# Design review: a minibinder against an adenine-specific DNA methyltransferase

The target is a site-specific DNA methyltransferase, an enzyme that methylates adenine.

Target sequence: MRYPGGKGGAGVYQTIINNIPPHDTYIETHLGGGNILERKRPAARSIGIDIDREVIQAWQQLDVDGLELHCGDSVAWLEGHAFTGREFVYVDPPYVMDSRRGGKLYRHEYDDADHVRLLDVLAGLPCAVMVSGYDSPIYASSPLATWRTIEFNAMTRGGIAIERLWMNYPEPDALHDLRYLGSNFRERERIKRKKARWQAKLAKLDPLERAAIMECLRELEAAE

The starting binder has 63 residues: RPRFMRPEEYDPDDDEDYEILLDQYLNFVHAIEHGEKFDYFTREEMIEKARELFRILARRPPR

Co-folded model of the target and the binder:
């Protein structure tokens, strides 16, 4: 039995990225610090949405290639967008009733109705959608209740919490970004070192010999 | 609001708990060594968490 999200936890962004299928347009609906946008292999087109103008202005100053920024309500933006079906939408909304305001940068919070409105829109999208959050009755009673989920451990200021991902697509057989493969830190390091060893071996080959090896690898992919 | 368990509440002699703590520790050490940022932690907080995790992991008896 596969146990894709249990207590075998990993780094937060690595776990999220390891569940992202190929896409040509990336949409992050609650951009904030943009940890996934920043670390994920860029899509041809990226769209960041945040209601906080200061967040958008900070991102504008970075002048990131291929990034379109929108200041406004993410639900309204999603309702007005003409989806092709080849998008990937990542949603990390504010905590329900968590008004700690981890700093003055989080001036907007979601109440129960905001979450219901968001989840209803997401359930109707014609593309791959991932929502990150924590277990709650609002999500359990929403259309997302039938979505695939995984859980993983994440360190917070208060301790180790279980984060959950809701995904409206089956476990992908291809990933957009292969740099973080592995179900935990040690496995990721093992795979990374294996890749580095192969890269070093291939770099020493005569270019034609290397091309022949690459043809072998393509044949193996075709046989699968 | 997320529920959490403090690292001290884990049992380092239990294999599952040990692996959870170890994975968190290794991720934090790697991030510190490479200057990676976690938006919800300052660098000093990351170091404090890594030290806390190490102390708990060190209580595990030799296997």
């Amino acid at each position: 039995m596969r146990y894709p999200g249990g207590k075998g936890g990993a780094g937060v962004y690595q776990t999220i990225i390891n569940n992202i299928p190929p896409h040509d347009t990336y949409i992050e609906t609650h951009l904030g610090g943009g940890n996934i946008l920043e670390r994920k292999r860029p899509a041809a087109r990226s769209i960041g949405i945040d209601i906080d103008r200061e967040v958008i202005q900070a991102w504008q100053q970075l002048d990131v290639d291929g990034l379109e920024l929108h200041c406004g309500d993410s639900v309204a933006w999603l309702e007005g967008h003409a989806f092709t079906g080849r998008e990937f939408v990542y949603v990390d909304p504010p905590y329900v009733m968590d008004s700690r305001r981890g700093g003055k940068l989080y001036r907007h919070e979601y109440d129960d109705a905001d979450h219901v409105r968001l989840l209803d829109v997401l359930a109707g999208l014609p593309c791959a959608v991932m929502v990150s959050g924590y277990d709650s009755p609002i999500y359990a009673s929403s259309p997302l209740a039938t979505w695939r989920t995984i859980e993983f451990n994440a360190m917070t200021r208060g301790g180790i919490a279980i984060e959950r991902l809701w995904m409206n697509y089956p476990e992908p057989d291809a990933l957009h970004d292969l740099r973080y493969l592995g179900s935990n830190f040690r496995e990721r390091e093992r795979i990374k070192r294996k890749k580095a060893r192969w890269q070093a071996k291939l770099a020493k080959l005569d270019p034609l010999e290397r091309a022949a090896i690459m043809e072998c690898l393509r044949e193996l992919e075709a046989a699968e | 609001r997320p529920r959490f368990m403090r690292p001290e509440e884990y049992d380092p002699d239990d294999d599952e708990d040990y692996e959870i703590l170890l994975d968190q520790y290794l991720n934090f050490v790697h991030a510190i060594e490479h200057g990676e940022k976690f938006d919800y932690f300052t660098r000093e907080e990351m170091i404090e968490k890594a030290r806390e995790l190490f102390r708990i992991l060190a209580r595990r008896p030799p296997r």

The site spans the target's glycine-rich N-terminal loop, helical residues Y13, N35 and R39, the strands and loop from N153 to I162, and the helix beginning at F185. All structures and outcomes here are computed, and none has been tested experimentally.

Every change is made in the binder. Each design is compared with the reference, the best design so far, which is initially the starting binder.

## 1. P2W, E45W

With P2W and E45W, the design ranks far worse, and no reliable pose emerges. P2 lies against target Y134, and E45, in the second helix, forms a salt bridge with target R157. Tryptophan cannot supply that charge, though either bulky replacement could be responsible.

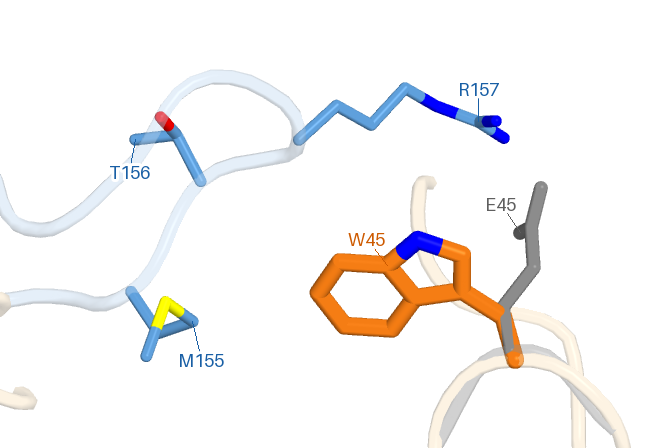
E45W laid onto the reference pose near target M155, T156 and R157, with the old side chain gray, the new one orange and target residues blue. Throughout, dashed lines are the polar contacts of just the one model drawn; only those that persist from model to model count as bonds in the text.

## 2. R1H, E19Q

R1H with E19Q is predicted to be neutral, so neither is kept. The terminal histidine reaches target M97, where arginine has no steady partner. In the first helix, Q19 gives up the salt bridge to target R186. That bridge may be dispensable, or the new contact may offset its loss.

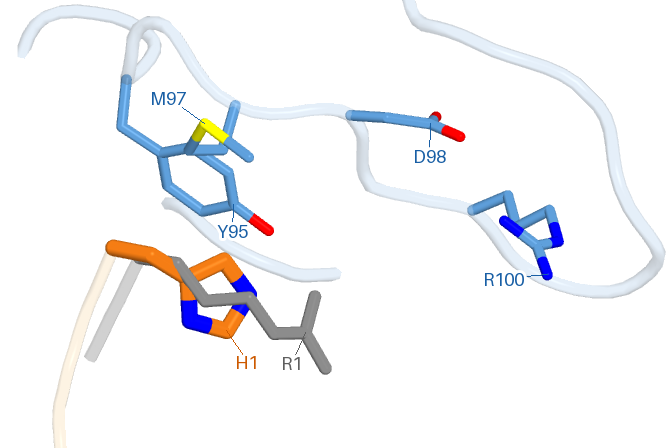
R1H near target Y95, M97, D98 and R100.

## 3. Y10L, N27D, K49M, L57I

The modelled interface deteriorates sharply with Y10L, N27D, K49M and L57I, leaving the binder's placement uncertain. In the reference, Y10 covers target I160, N27 hydrogen-bonds to target R188 beside A10 and F185, and K49 bonds to the target R157 backbone. L57 has no steady contact. Burying a charge at 27 could be costly, but no change is isolated.

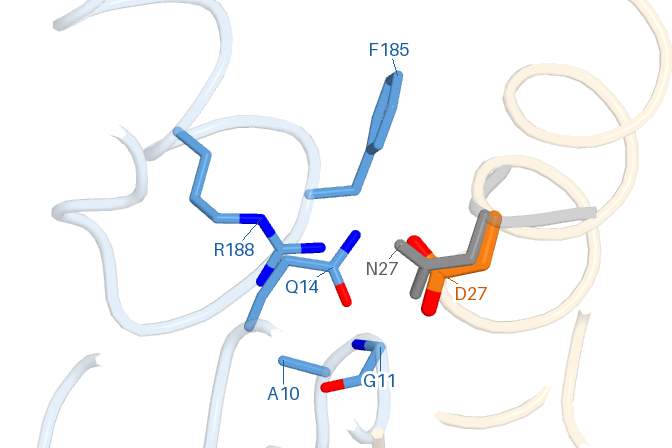
N27D laid onto the reference pose near target A10, F185 and R188.

## 4. L22Y, K49F

L22Y and K49F are predicted to be strongly deleterious, with no dependable pose. L22 only grazes target R186, whereas K49 lies along target M155 and donates its backbone hydrogen bond. Phenylalanine, like methionine before it, cannot make that bond, a possible common cause.

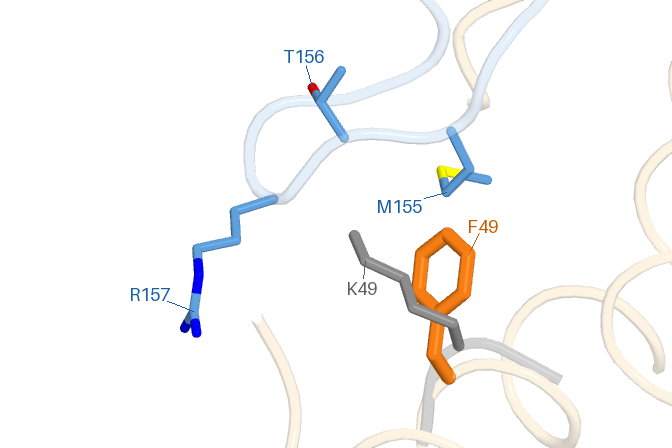
K49F laid onto the reference pose near target M155, T156 and R157.

## 5. F38D, Y40E

The pair F38D and Y40E ranks better and becomes the reference. Both sit in the loop between the binder's helices. F38 has no steady partner, while D38 brushes target R2 and G8–A10. E40 keeps tyrosine's backbone bond to target R157, settles against that residue and adds a hydrogen bond to the target G5 backbone. Acids plausibly suit this region of arginines and exposed backbone amides.

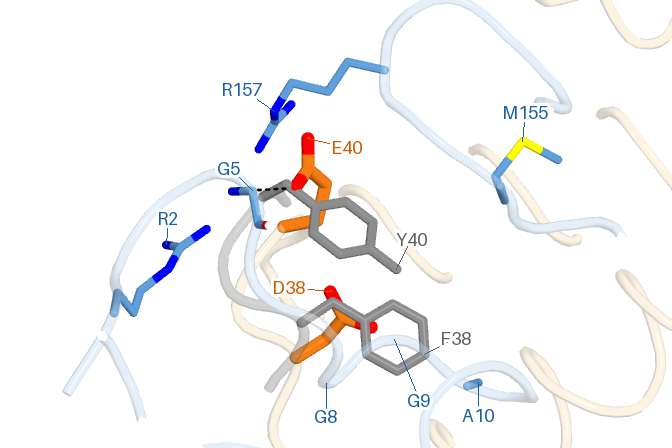
Y40E and F38D near target R2, G5, G8–A10 and R157.

## 6. I20Y, L22F, D38E, E45G

Combining I20Y, L22F, D38E and E45G gives a design that ranks far worse and has no trustworthy pose. I20 fits against target N153 and I160, where tyrosine may be too large. Glycine removes the E45 salt bridge to target R157 and may loosen the helix. L22 and D38 make only glancing contacts beforehand.

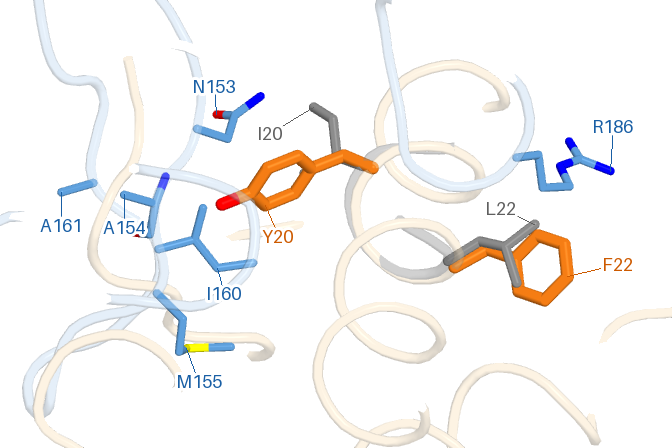
I20Y and L22F laid onto the reference pose near target N153, M155, I160 and R186.

## 7. D23E, F28I

D23E and F28I leave the ranking essentially unchanged and are not retained. Both first-helix positions keep their roles: E23 still bonds to the target F185 backbone, now also leaning on that residue, and I28 still meets target M155. Preserving acidic and hydrophobic character appears sufficient.

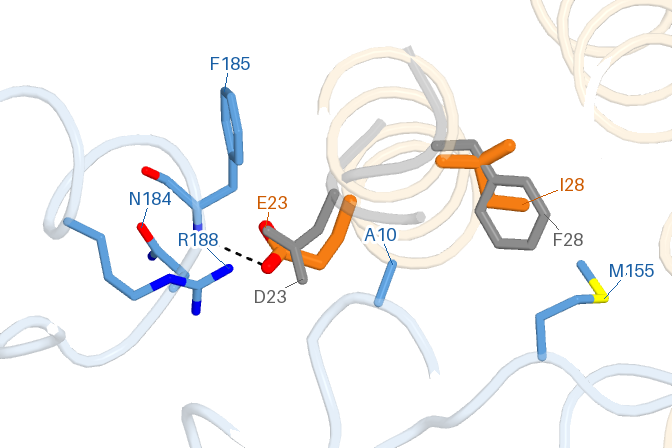
D23E and F28I near target M155, N184 and F185.

## 8. D13N, D38F, E40Y, E52R

With D13N, D38F, E40Y and E52R, the modelled interface deteriorates severely and the pose becomes unreliable. Two changes restore the starting aromatics, removing the acids beside the target's glycine-rich loop and R157. The starting binder docks with those aromatics, however, so the changes at 13 and 52, positions without steady target contacts, may also contribute.

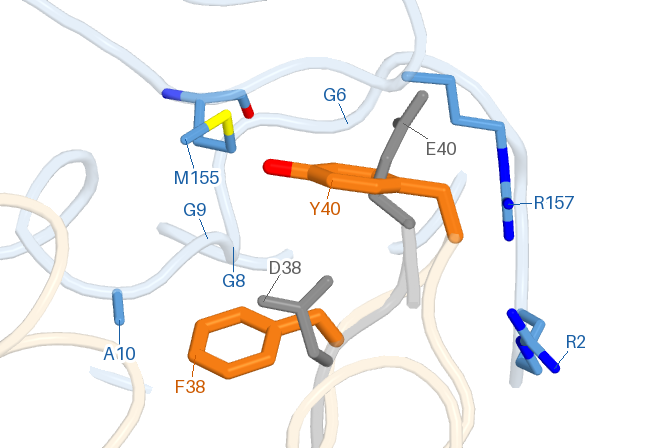
E40Y and D38F laid onto the reference pose near target R2, G6, G8–A10 and R157.

## 9. D38Y, F41Y

D38Y together with F41Y ranks far worse. Y38 loses aspartate's light contact with target R2 and G8–A10. F41 nestles against target M155, T156 and R157, while Y41 instead hydrogen-bonds to the backbone of the last two. Those bonds may not repay the lost packing or the missing charge at 38.

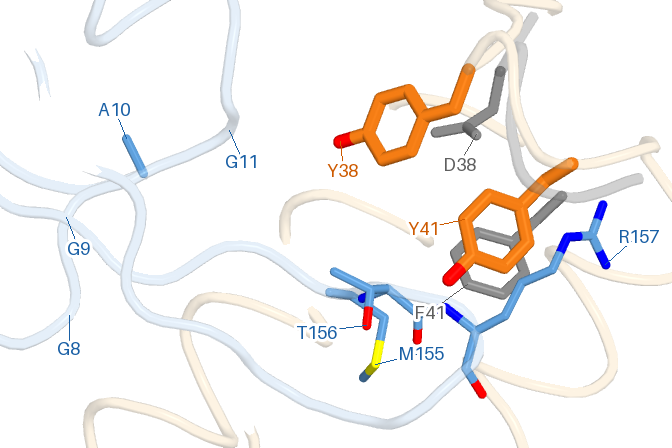
F41Y and D38Y near target G8–G11 and M155–R157.

## 10. P2R, F4Q

The modelled interface improves with P2R and F4Q, and both carry forward. In the binder's N-terminal segment, arginine gives up proline's contacts with target Y95 and Y134 and only skims target I162. Q4 retains phenylalanine's contacts with target G158, G159 and A161, adding hydrogen bonds to target T156 and the G158 backbone. Its amide is the likelier source of the gain, since this turn offers polar partners that a phenyl ring cannot use.

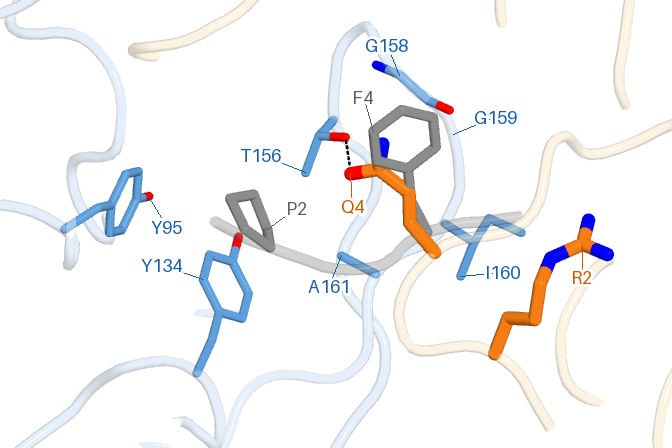
F4Q and P2R near target Y95, Y134, T156 and G158–A161.

## 11. P7K, D39S

P7K and D39S are predicted to be highly deleterious. K7 exchanges faint contacts with target M155 and G159 for one with I160. S39 bonds to the backbone of target G6 and G8, but loses aspartate's bonds to target R2 and N35. Binder Q4 also loses its hydrogen bonds, and binder R3 its backbone pairing with target I162, suggesting that two anchoring regions are disturbed.

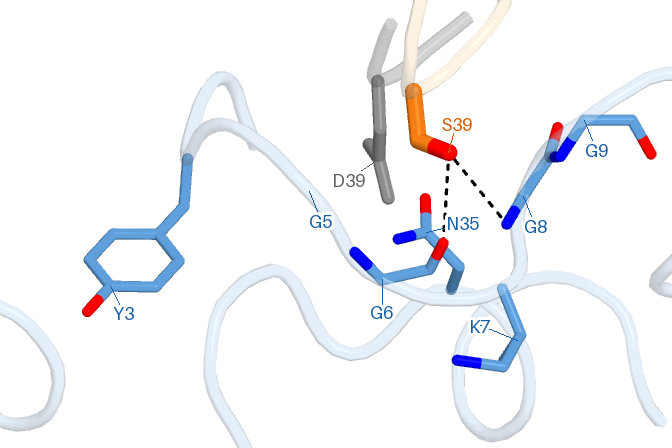
D39S near target G5–G9 and N35.

## 12. E19P, I20F

Introducing E19P and I20F ranks far worse, with no convincing placement. Proline removes the salt bridge to target R186 and may distort the first helix. Since design 2 tolerates losing that bridge, distortion or crowding of target N153 and I160 by F20 seems more likely.

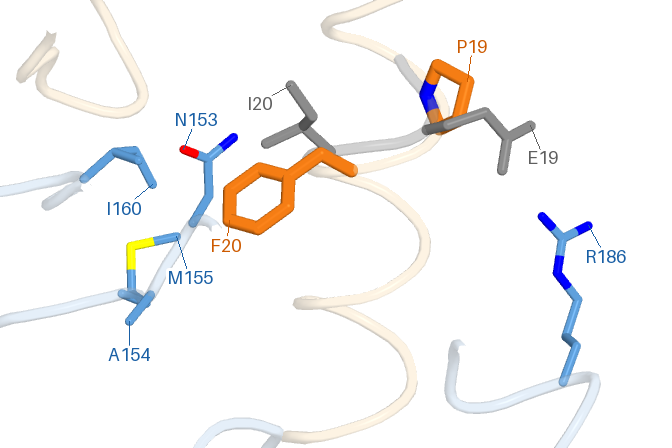
I20F and E19P near target N153, M155, I160 and R186.

## 13. M5F, Y10K, E36M, F41Y

M5F, Y10K, E36M and F41Y make the modelled interface deteriorate drastically, and no firm pose remains. In the reference, M5 pairs backbones with target I160 while Y10 rests against it. Methionine cannot reproduce the E36 hydrogen bond to target Y13, and Y41 again puts a hydroxyl beside target M155–R157. Their separate effects are unresolved.

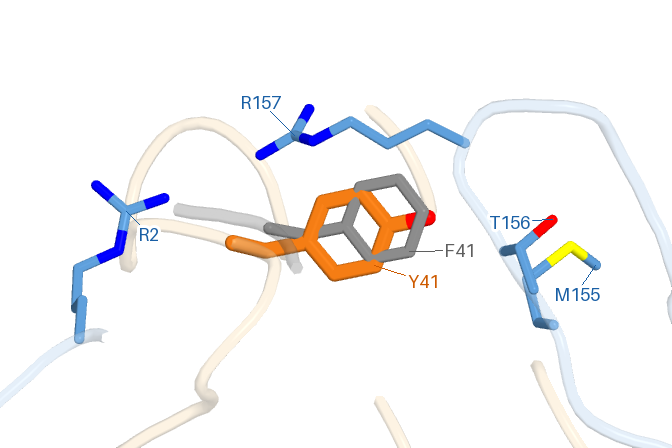
F41Y near target R2, M155, T156 and R157.

## 14. E36D, D38Y, E40D, E45A

The design carrying E36D, D38Y, E40D and E45A ranks far worse and lacks a credible pose. The shorter acids may fall short of target Y13 and R157, while positions 38 and 45 lose their charge altogether. Both the length and the number of acids may matter here.

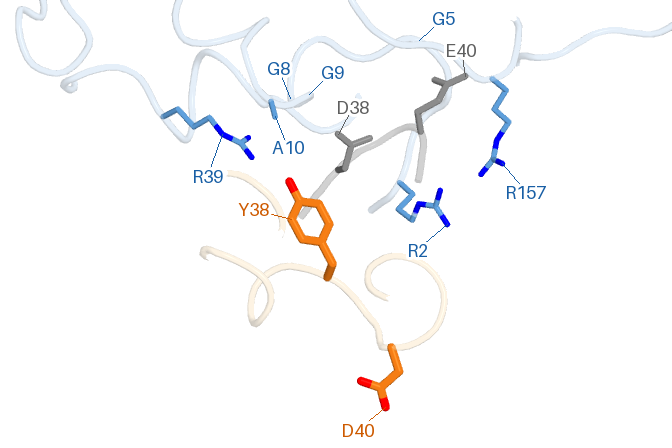
E40D and D38Y laid onto the reference pose near target R2, G5, G8–A10 and R157.

## 15. R3L, P7L, D13N, L22M

R3L, P7L, D13N and L22M are predicted to be beneficial, giving a new reference. L7 sits against target M155, G159 and I160, where proline makes only marginal contact, so added hydrophobic packing is a plausible cause. L3 keeps the backbone pairing with target I162 but leaves target Y134. N13 has no steady partner, and M22 still just grazes target R186. The gain comes despite binder Q24 losing its bond to the target M155 backbone.

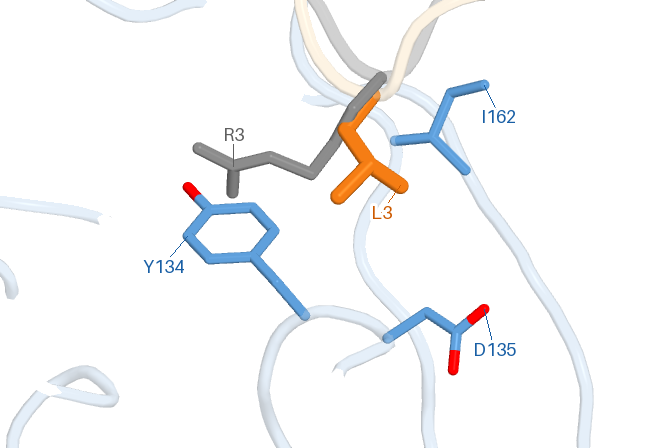
R3L near target Y134, D135 and I162.

## 16. D38T, K49Y

With D38T and K49Y, the design ranks worse, and the reference stands. T38 loses the backbone bond that D38 now makes to target R2, and neighboring D39 loses its contacts with target R2 and G6. Y49 lies against target R157, whereas lysine meets M155. Either shift could explain the decline.

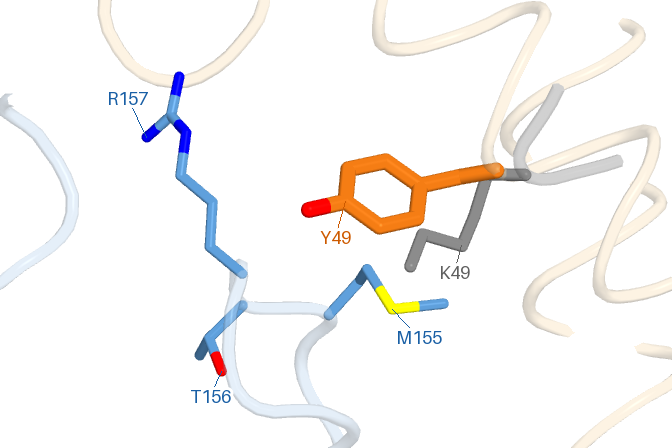
K49Y near target M155, T156 and R157.

## The final design and what the target favors

Design 15 is the best overall, ranking far better than the start, with a confidently predicted interface. It carries P2R, R3L, F4Q, P7L, D13N, L22M, F38D and Y40E.

Final sequence: RRLQMRLEEYDPNDDEDYEILMDQYLNFVHAIEHGEKDDEFTREEMIEKARELFRILARRPPR

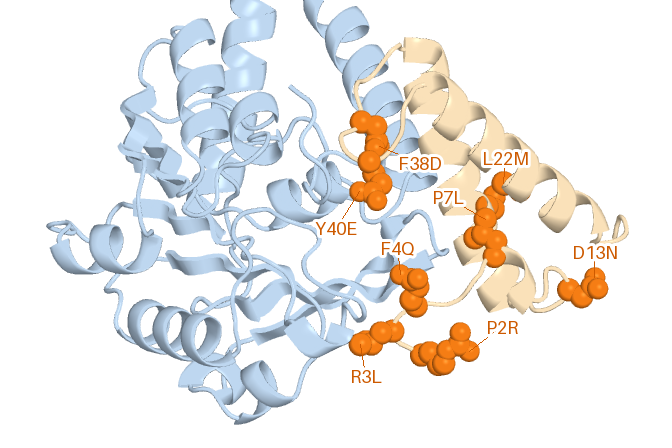
The final complex, with the target pale blue, the binder pale orange and side chains that differ from the start as orange spheres.

The predictions favor an N-terminal segment that pairs backbones with target I162 and I160 through binder positions 3 and 5, with a polar amide at 4 and leucine at 7. Around target M155 and I160, they favor nonpolar surface from binder L7, Y10, F28, F41 and L53, along with the aliphatic stem of K49. The first helix meets target F185 through L26, N27 and H30, with an acid at 23 bonding to its backbone.

The connecting loop fares best when acidic: binder E36 reaches target Y13, D38 and D39 engage the target's N-terminal loop, and E40 joins E45 in salt bridges to target R157.

The predictions argue against removing or shortening those acids, placing aromatics at 20 or 49, adding a hydroxyl at 41, or putting proline in the first helix. Each warning comes from combined changes, so it applies less certainly to any one position.